Target, a TipAS antibiotic-recognition domain-containing protein from Actinomycetes: MQPDRTYGSSGLDQTEATADGTALIGNFESHTRHLSSPEEREALARKIGEEWNQISSRLAELYATGVPSDDPRAQEVIQQHYNWLRYFWTPDRDSYLRLAEVYANQPKFRKRIERRKPKGLAGYLRDAMTTYAWARLS

Starting design, an 88-residue minibinder: DFFDKALNDILLSALPKVLKDFLKKKKGKEAEESYKEFDKLIDELVDNEDTLSKKEKIEIFKKLFKLTSPIFDVFKDFLLKEEKKLNQ

The site is largely helical. Binder helix 1 lies against an aromatic patch formed by target W52, W84, F88, Y103 and F109, while acidic residues in and just after helix 3 face a basic stretch at target K108, K111, R112 and R115. Binder helix 2 sits near target G21 and I25, and helix 5 and the loop before it cover target F28, R41, E42 and A45.

All structures and binding outcomes here come from computation, not measurement. Below, target residues are identified as such, and all others belong to the binder.

## Variant 1: L7R

L7R has a strongly negative predicted effect relative to the starting design. L7, in helix 1, rests against target R112, whereas the arginine variant cannot be placed reliably on the target. A likely cause is that the change trades a nonpolar contact for a positive charge beside an already basic surface.

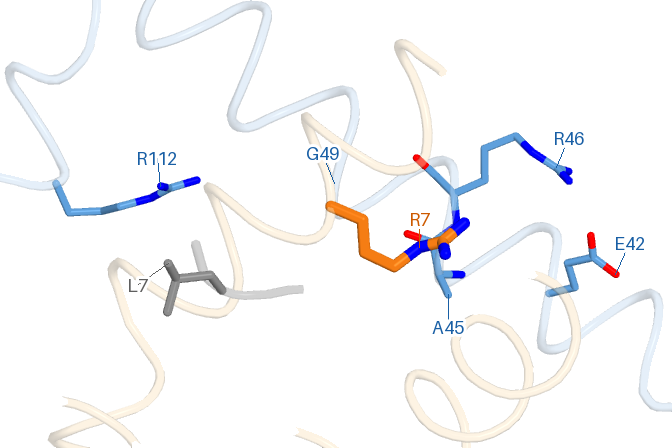
L7R overlaid on the starting pose, with the old side chain in gray, the new one in orange, and target residues including A45, G49 and R112 in blue. The close-ups each come from a single predicted structure, whose polar contacts are dashed; some don't hold up in repeat predictions, and the text doesn't count them.

## Variant 2: D39E

The predicted effect of D39E is neutral, and the starting design stays. Either acid at this helix 3 position forms a salt bridge with target K108, so the pairing appears to tolerate extra length. V46 and D47 lose their contacts with target K111 at no evident net cost.

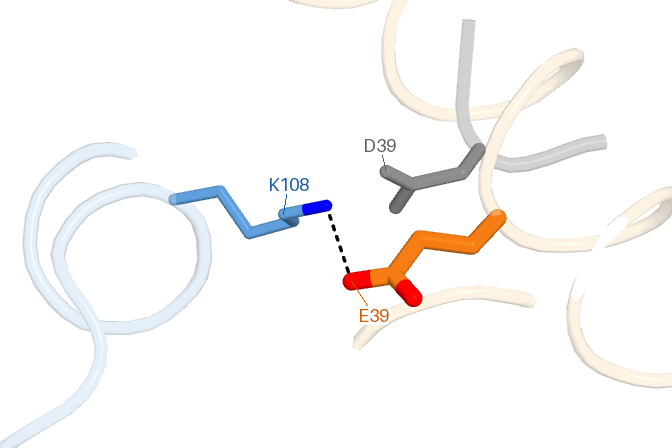
D39E beside target K108.

## Variant 3: D4G/N8S

For D4G/N8S, the predicted effect is large and negative. In helix 1, D4 forms salt bridges with target R112 and R115, and N8 lies against target W52 while hydrogen-bonding to target R112. The variant has no dependable bound arrangement. The shorter residues probably give up these side-chain interactions, and glycine may also loosen the helix, but the two changes cannot be judged separately.

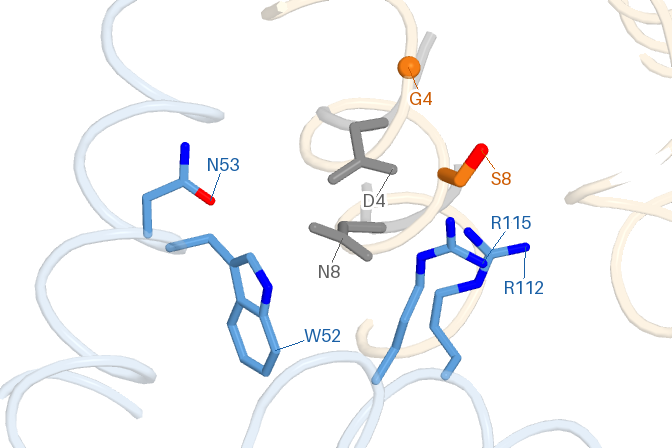
D4G/N8S with target W52, N53, R112 and R115.

## Variant 4: L15D/D21E

L15D/D21E produces a strongly positive predicted effect and becomes the best design so far. Neither original residue has a lasting contact with the target. D15, in the loop after helix 1, now forms a salt bridge with target R98 and fits against target L99 and V102, while E21 in helix 2 reaches target L24.

Nearby, L12 gains target F109, P16 gains target V102, and F22 gains target W89. The new charge pair may anchor the loop and seat its neighbors, although neither change is tested alone.

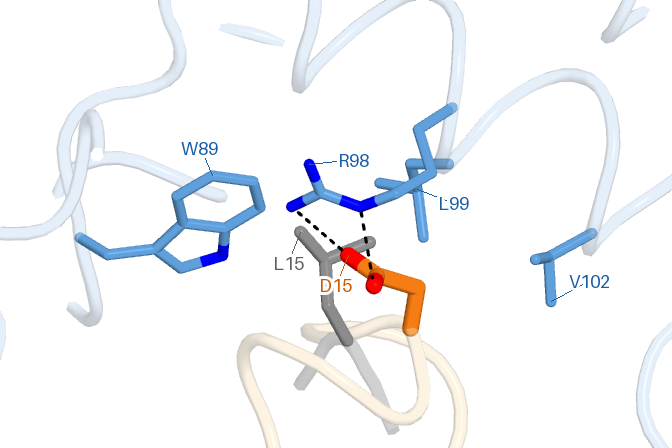
L15D with target W89, R98, L99 and V102.

## Variant 5: L7Q/D15F

With L7Q/D15F, the predicted effect is strongly negative, and neither change is kept. The variant removes both the leucine lying against target R112 and the aspartate paired with target R98, and its position on the target becomes uncertain. Glutamine is more polar than leucine, and phenylalanine is bulky and cannot form a salt bridge, so either could contribute.

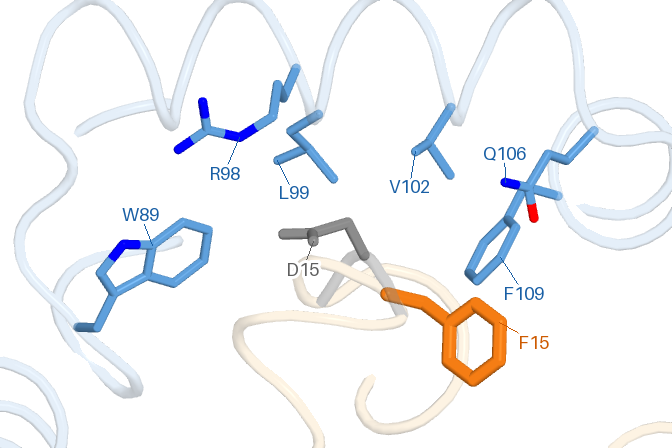
D15F with target W89, R98, L99, V102, Q106 and F109.

## Variant 6: V18M

V18M is negative in its predicted effect and is set aside. Both side chains at this helix 2 position contact target L24 and W89. However, L12 loses target F109, F22 loses target W89, and I71 loses target F88, while V46 gains target K108. The longer methionine may disturb the surrounding fit against the aromatic residues.

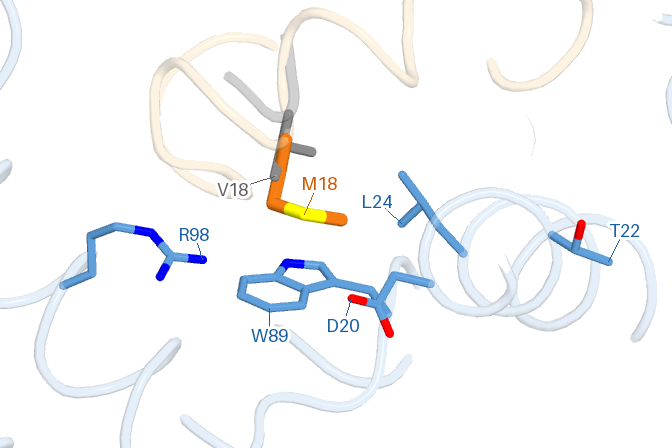
V18M with target D20, T22, L24, W89 and R98.

## Variant 7: L19M

L19M has a positive predicted effect and joins L15D/D21E in the best design so far. Neither leucine nor methionine at this helix 2 position makes a consistent target contact, although the distant D4 regains a salt bridge with target R115. An adjustment within the binder is possible, but the contacts do not directly explain the gain.

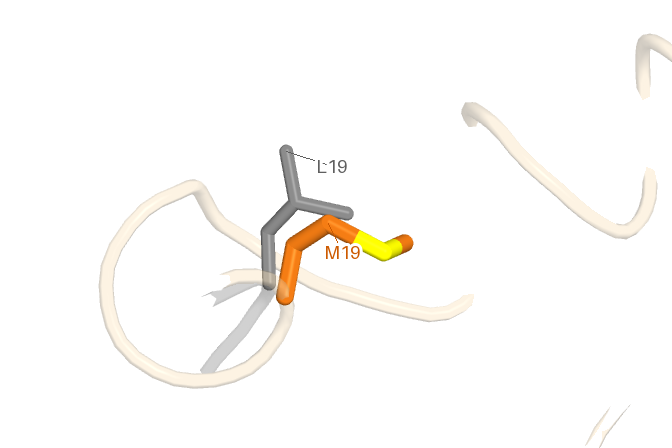
L19M, with no target residue close enough to be drawn.

## Variant 8: I71V

I71V leaves predicted binding about the same and is not carried forward. In the loop before helix 5, I71 only grazes target F28 and F88, while V71 settles against target F28. Either branched, nonpolar side chain seems adequate beside these rings.

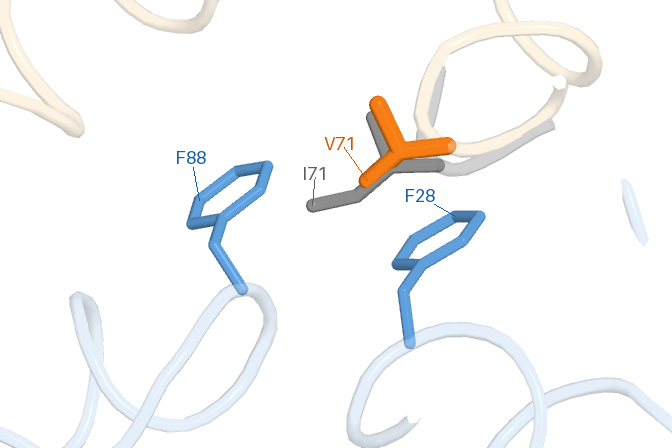
I71V with target F28 and F88.

## Variant 9: L7E

The predicted effect of L7E is negative, so leucine stays. E7 preserves the contact with target R112 and adds a salt bridge to it. Elsewhere, N8 gains a hydrogen bond to target N53, and D4 loses its bridge to target R115.

Together with L7R and the variant containing L7Q, this suggests that position 7 prefers a nonpolar side chain. The long stem of an arginine offers surface for such a contact, and a new charge pair may not repay the cost of drawing glutamate out of water.

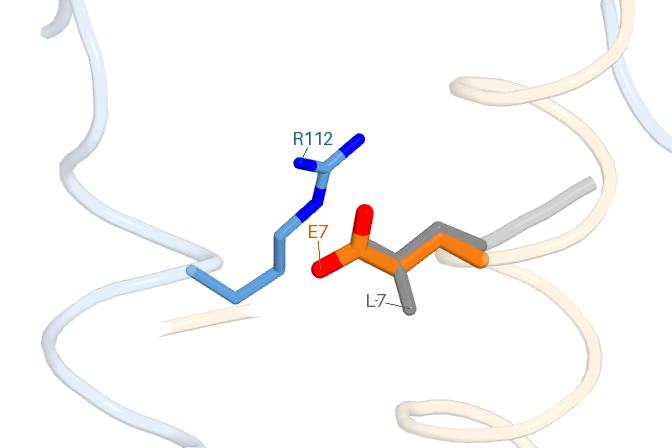
L7E beside target R112.

## Variant 10: F75M

F75M makes little predicted difference, and phenylalanine is retained. F75 in helix 5 leans on target A45, whereas M75 has no persistent partner on the target. That contact therefore seems to contribute little in this design.

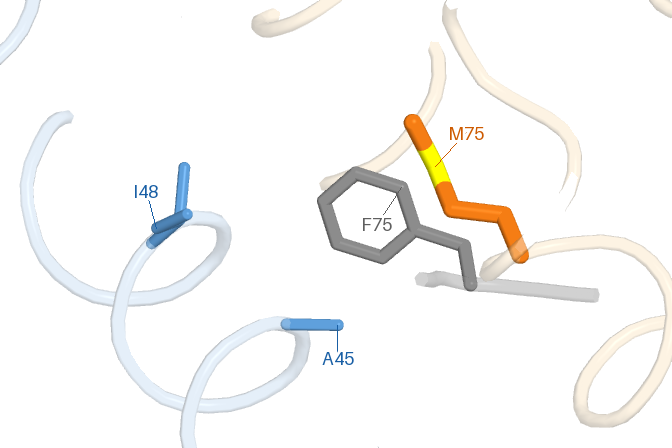
F75M with target A45 and I48.

## Variant 11: L11S/I42Y

L11S/I42Y carries a large negative predicted effect and is dropped. L11 in helix 1 nestles among target K108, F109 and R112, but S11 only brushes the latter two. In helix 3, Y42 keeps the contact that isoleucine makes with target K108. The salt bridges from D47 to target K111 and from D50 to target R115 disappear.

Replacing leucine with a small polar residue plausibly leaves this part of the interface underfilled. The bulkier tyrosine could also shift helix 3, so the loss cannot be assigned to L11S alone.

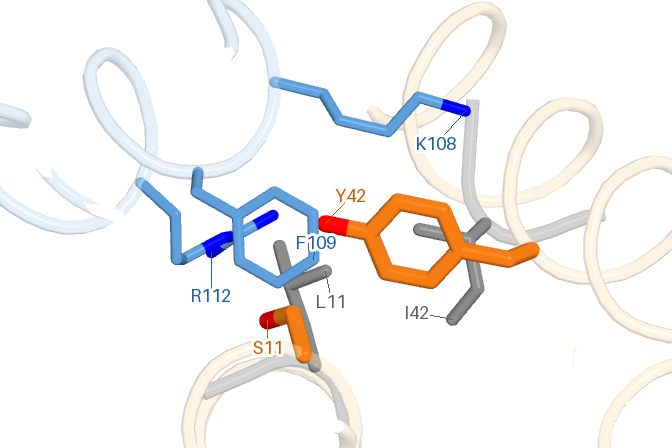
L11S/I42Y with target K108, F109 and R112.

## Variant 12: E21L

For E21L, the predicted effect is neutral, and glutamate remains. In the best design so far, E21 makes only glancing contact with target G21 and I25, and L21 likewise just skims target G21. This indifference to charge suggests a peripheral position, and hints that D15 matters more in the L15D/D21E pair.

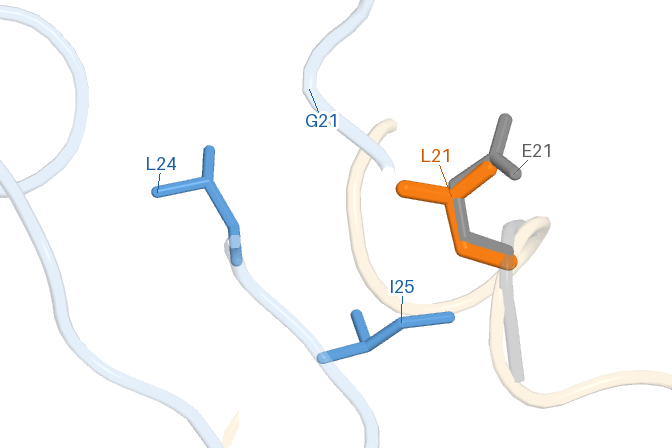
E21L with target G21, L24 and I25.

## Variant 13: K17S/F72V

K17S/F72V gives a negative predicted effect and is not adopted. In helix 2, K17 lies against the similarly charged target R98, and serine replaces that apparent mismatch with a hydrogen bond. In the loop before helix 5, F72 contacts target F88, but valine makes no stable target contact.

The salt bridges from D4 to target R115 and from K5 to target E50 are also lost. Losing the aromatic contact may outweigh any relief of repulsion, though neither change is isolated.

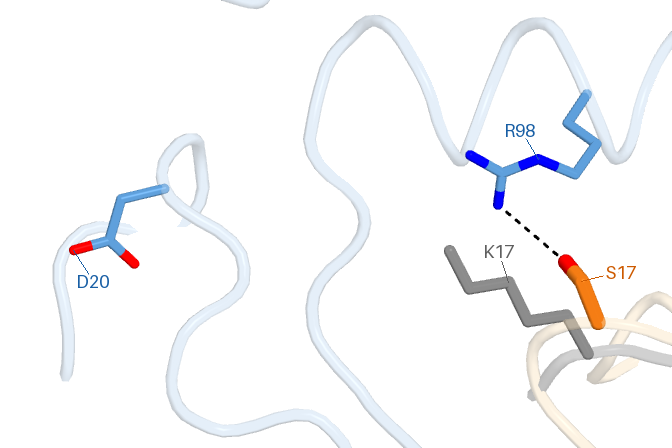
K17S with target D20 and R98.

## Variant 14: S13I/K81D

S13I/K81D has no appreciable predicted effect, so the best design so far stands. At the end of helix 1, I13 keeps serine's contact with target F88 and the backbone hydrogen bond to target W89, and adds target W84 and L85. In helix 5, D81 gives up the salt bridge that lysine forms with target E42. A gain and a loss may cancel, or both may be minor.

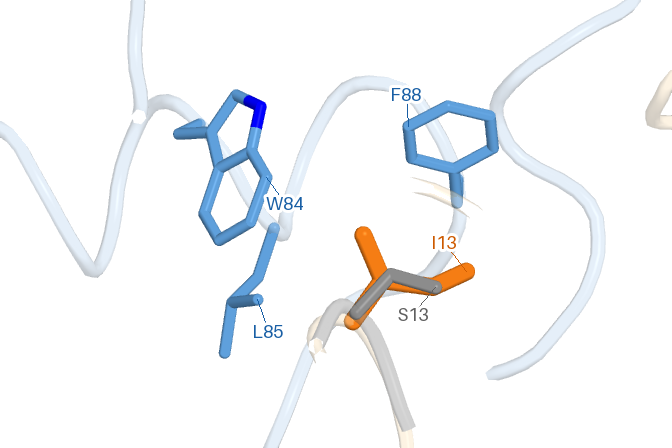
S13I with target W84, L85 and F88.

## Variant 15: D9A

The predicted effect of D9A is positive, and the change enters the best design so far. D9 in helix 1 presses against target F88, whereas A9 sits lightly against target I48, W84 and F88. S13 gains target W84, F75 gains target I48, and D77 gains target P38.

Removing a charge from these nonpolar surroundings probably helps, as may alanine's preference for helices. The improvement comes despite lost salt bridges from D4 to target R115 and from K5 to target E50, which suggests that both are dispensable.

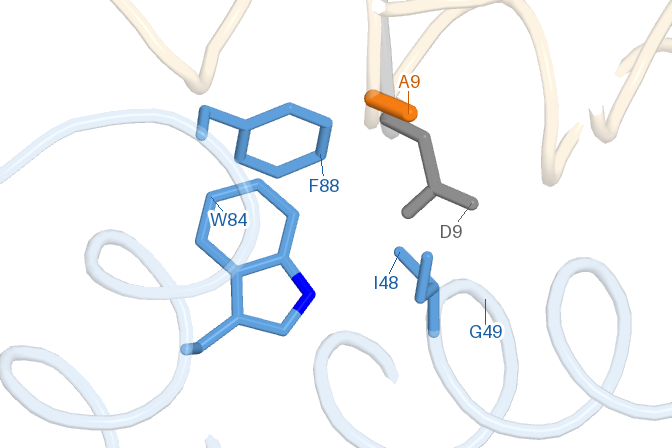
D9A with target I48, G49, W84 and F88.

## Variant 16: D77E

D77E is neutral in its predicted effect and is not retained. Both acids in helix 5 form a salt bridge with target R41, with the close side-chain contact moving from target P38 to target R41. As at position 39, the charge pair accommodates either length.

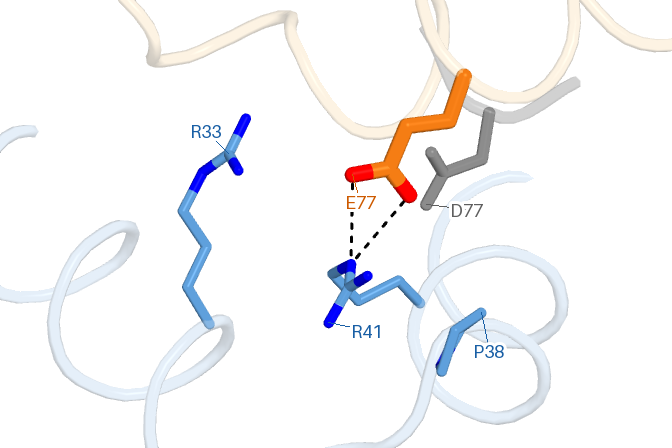
D77E with target R33, P38 and R41.

## Variant 17: V74D

With V74D, predicted binding is essentially unchanged, and valine stays. V74 in helix 5 contacts target F28, R41 and A45, of which aspartate keeps only the arginine. I71 also loses target F28, and D77 loses target P38. The nearby positive charge may make an acid tolerable, although no salt bridge from D74 appears.

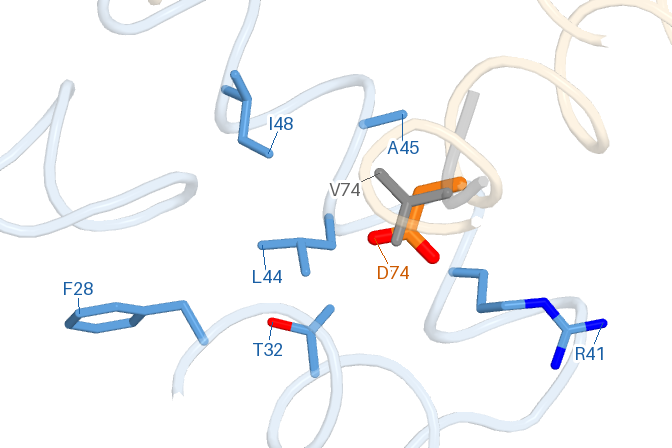
V74D with target F28, T32, R41, L44, A45 and I48.

## Variant 18: V18I/I71V

V18I/I71V has a neutral predicted effect, and neither change is carried forward. I18 keeps valine's contact with target W89 and adds target L24, while V71 meets target F28 and F88 as isoleucine does. K5 regains its bridge to target E50. Compared with V18M, the result suggests that position 18 accepts a compact, branched side chain more readily than a long, flexible one.

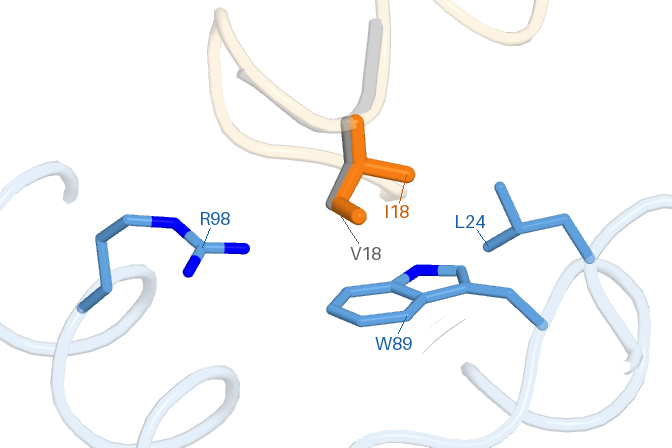
V18I with target L24, W89 and R98.

## Variant 19: P16A

P16A leaves the prediction about level, and proline is kept. P16, at the start of helix 2, rests on target V102, while alanine has no regular target contact. D15 also loses target L99, and F22 loses target L24 and F88. The contacts do not explain why these losses are tolerated.

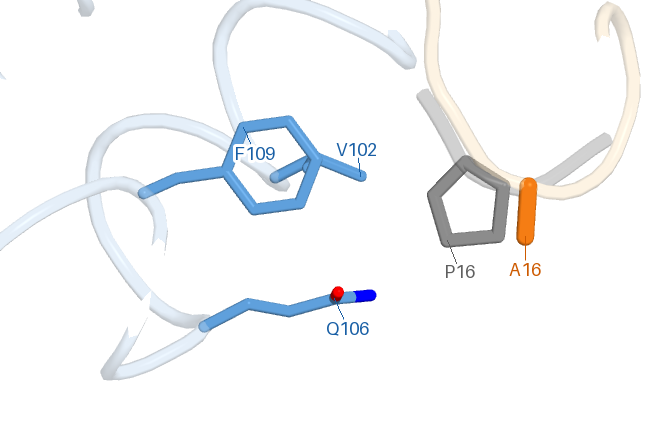
P16A with target V102, Q106 and F109.

## Final design

The best design overall is variant 15, which carries D9A/L15D/L19M/D21E and ranks far above the starting design in predicted binding.

Final sequence: DFFDKALNAILLSADPKVMKEFLKKKKGKEAEESYKEFDKLIDELVDNEDTLSKKEKIEIFKKLFKLTSPIFDVFKDFLLKEEKKLNQ

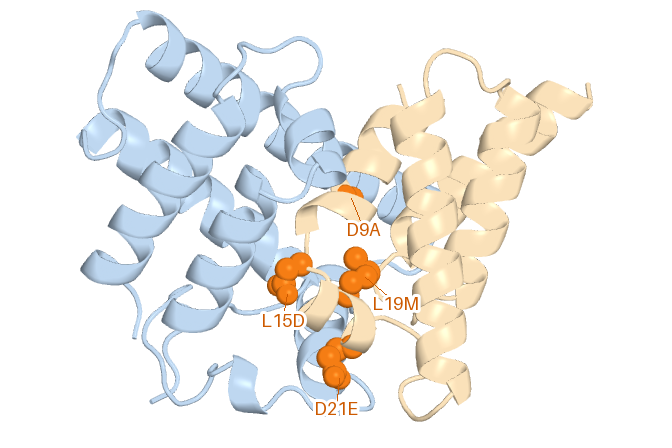
The final complex, with the target in pale blue, the binder in pale orange, and the side chains that differ from the start as orange spheres.

## What this target wants from a binder

The predictions favor an interface centered on helix 1, with leucine-like nonpolar side chains at positions 7 and 11 against the target surface around F109 and R112. L12, which is never varied, sits among target W52, Y103, F109 and I113. They also favor keeping D4 and N8 together as polar partners for target R112, and prefer alanine to aspartate at position 9, beside target W84 and F88.

Around this core, the favored design has an aspartate at position 15 for target R98, a compact branched residue at 18 against target W89, methionine at 19, and probably an aromatic ring at 72 for target F88. Acids in and after helix 3 complement target K108, K111 and R115. Positions 16, 21, 39, 71, 74, 75 and 77 tolerate the replacements tried.

The predictions disfavor either charge at position 7 and methionine at 18. On the less certain evidence of paired changes, they also argue against shrinking residues 4, 8, 11 or 72 and against phenylalanine at 15. Overall, they favor preserving the nonpolar fit at the center over adding a salt bridge at its expense.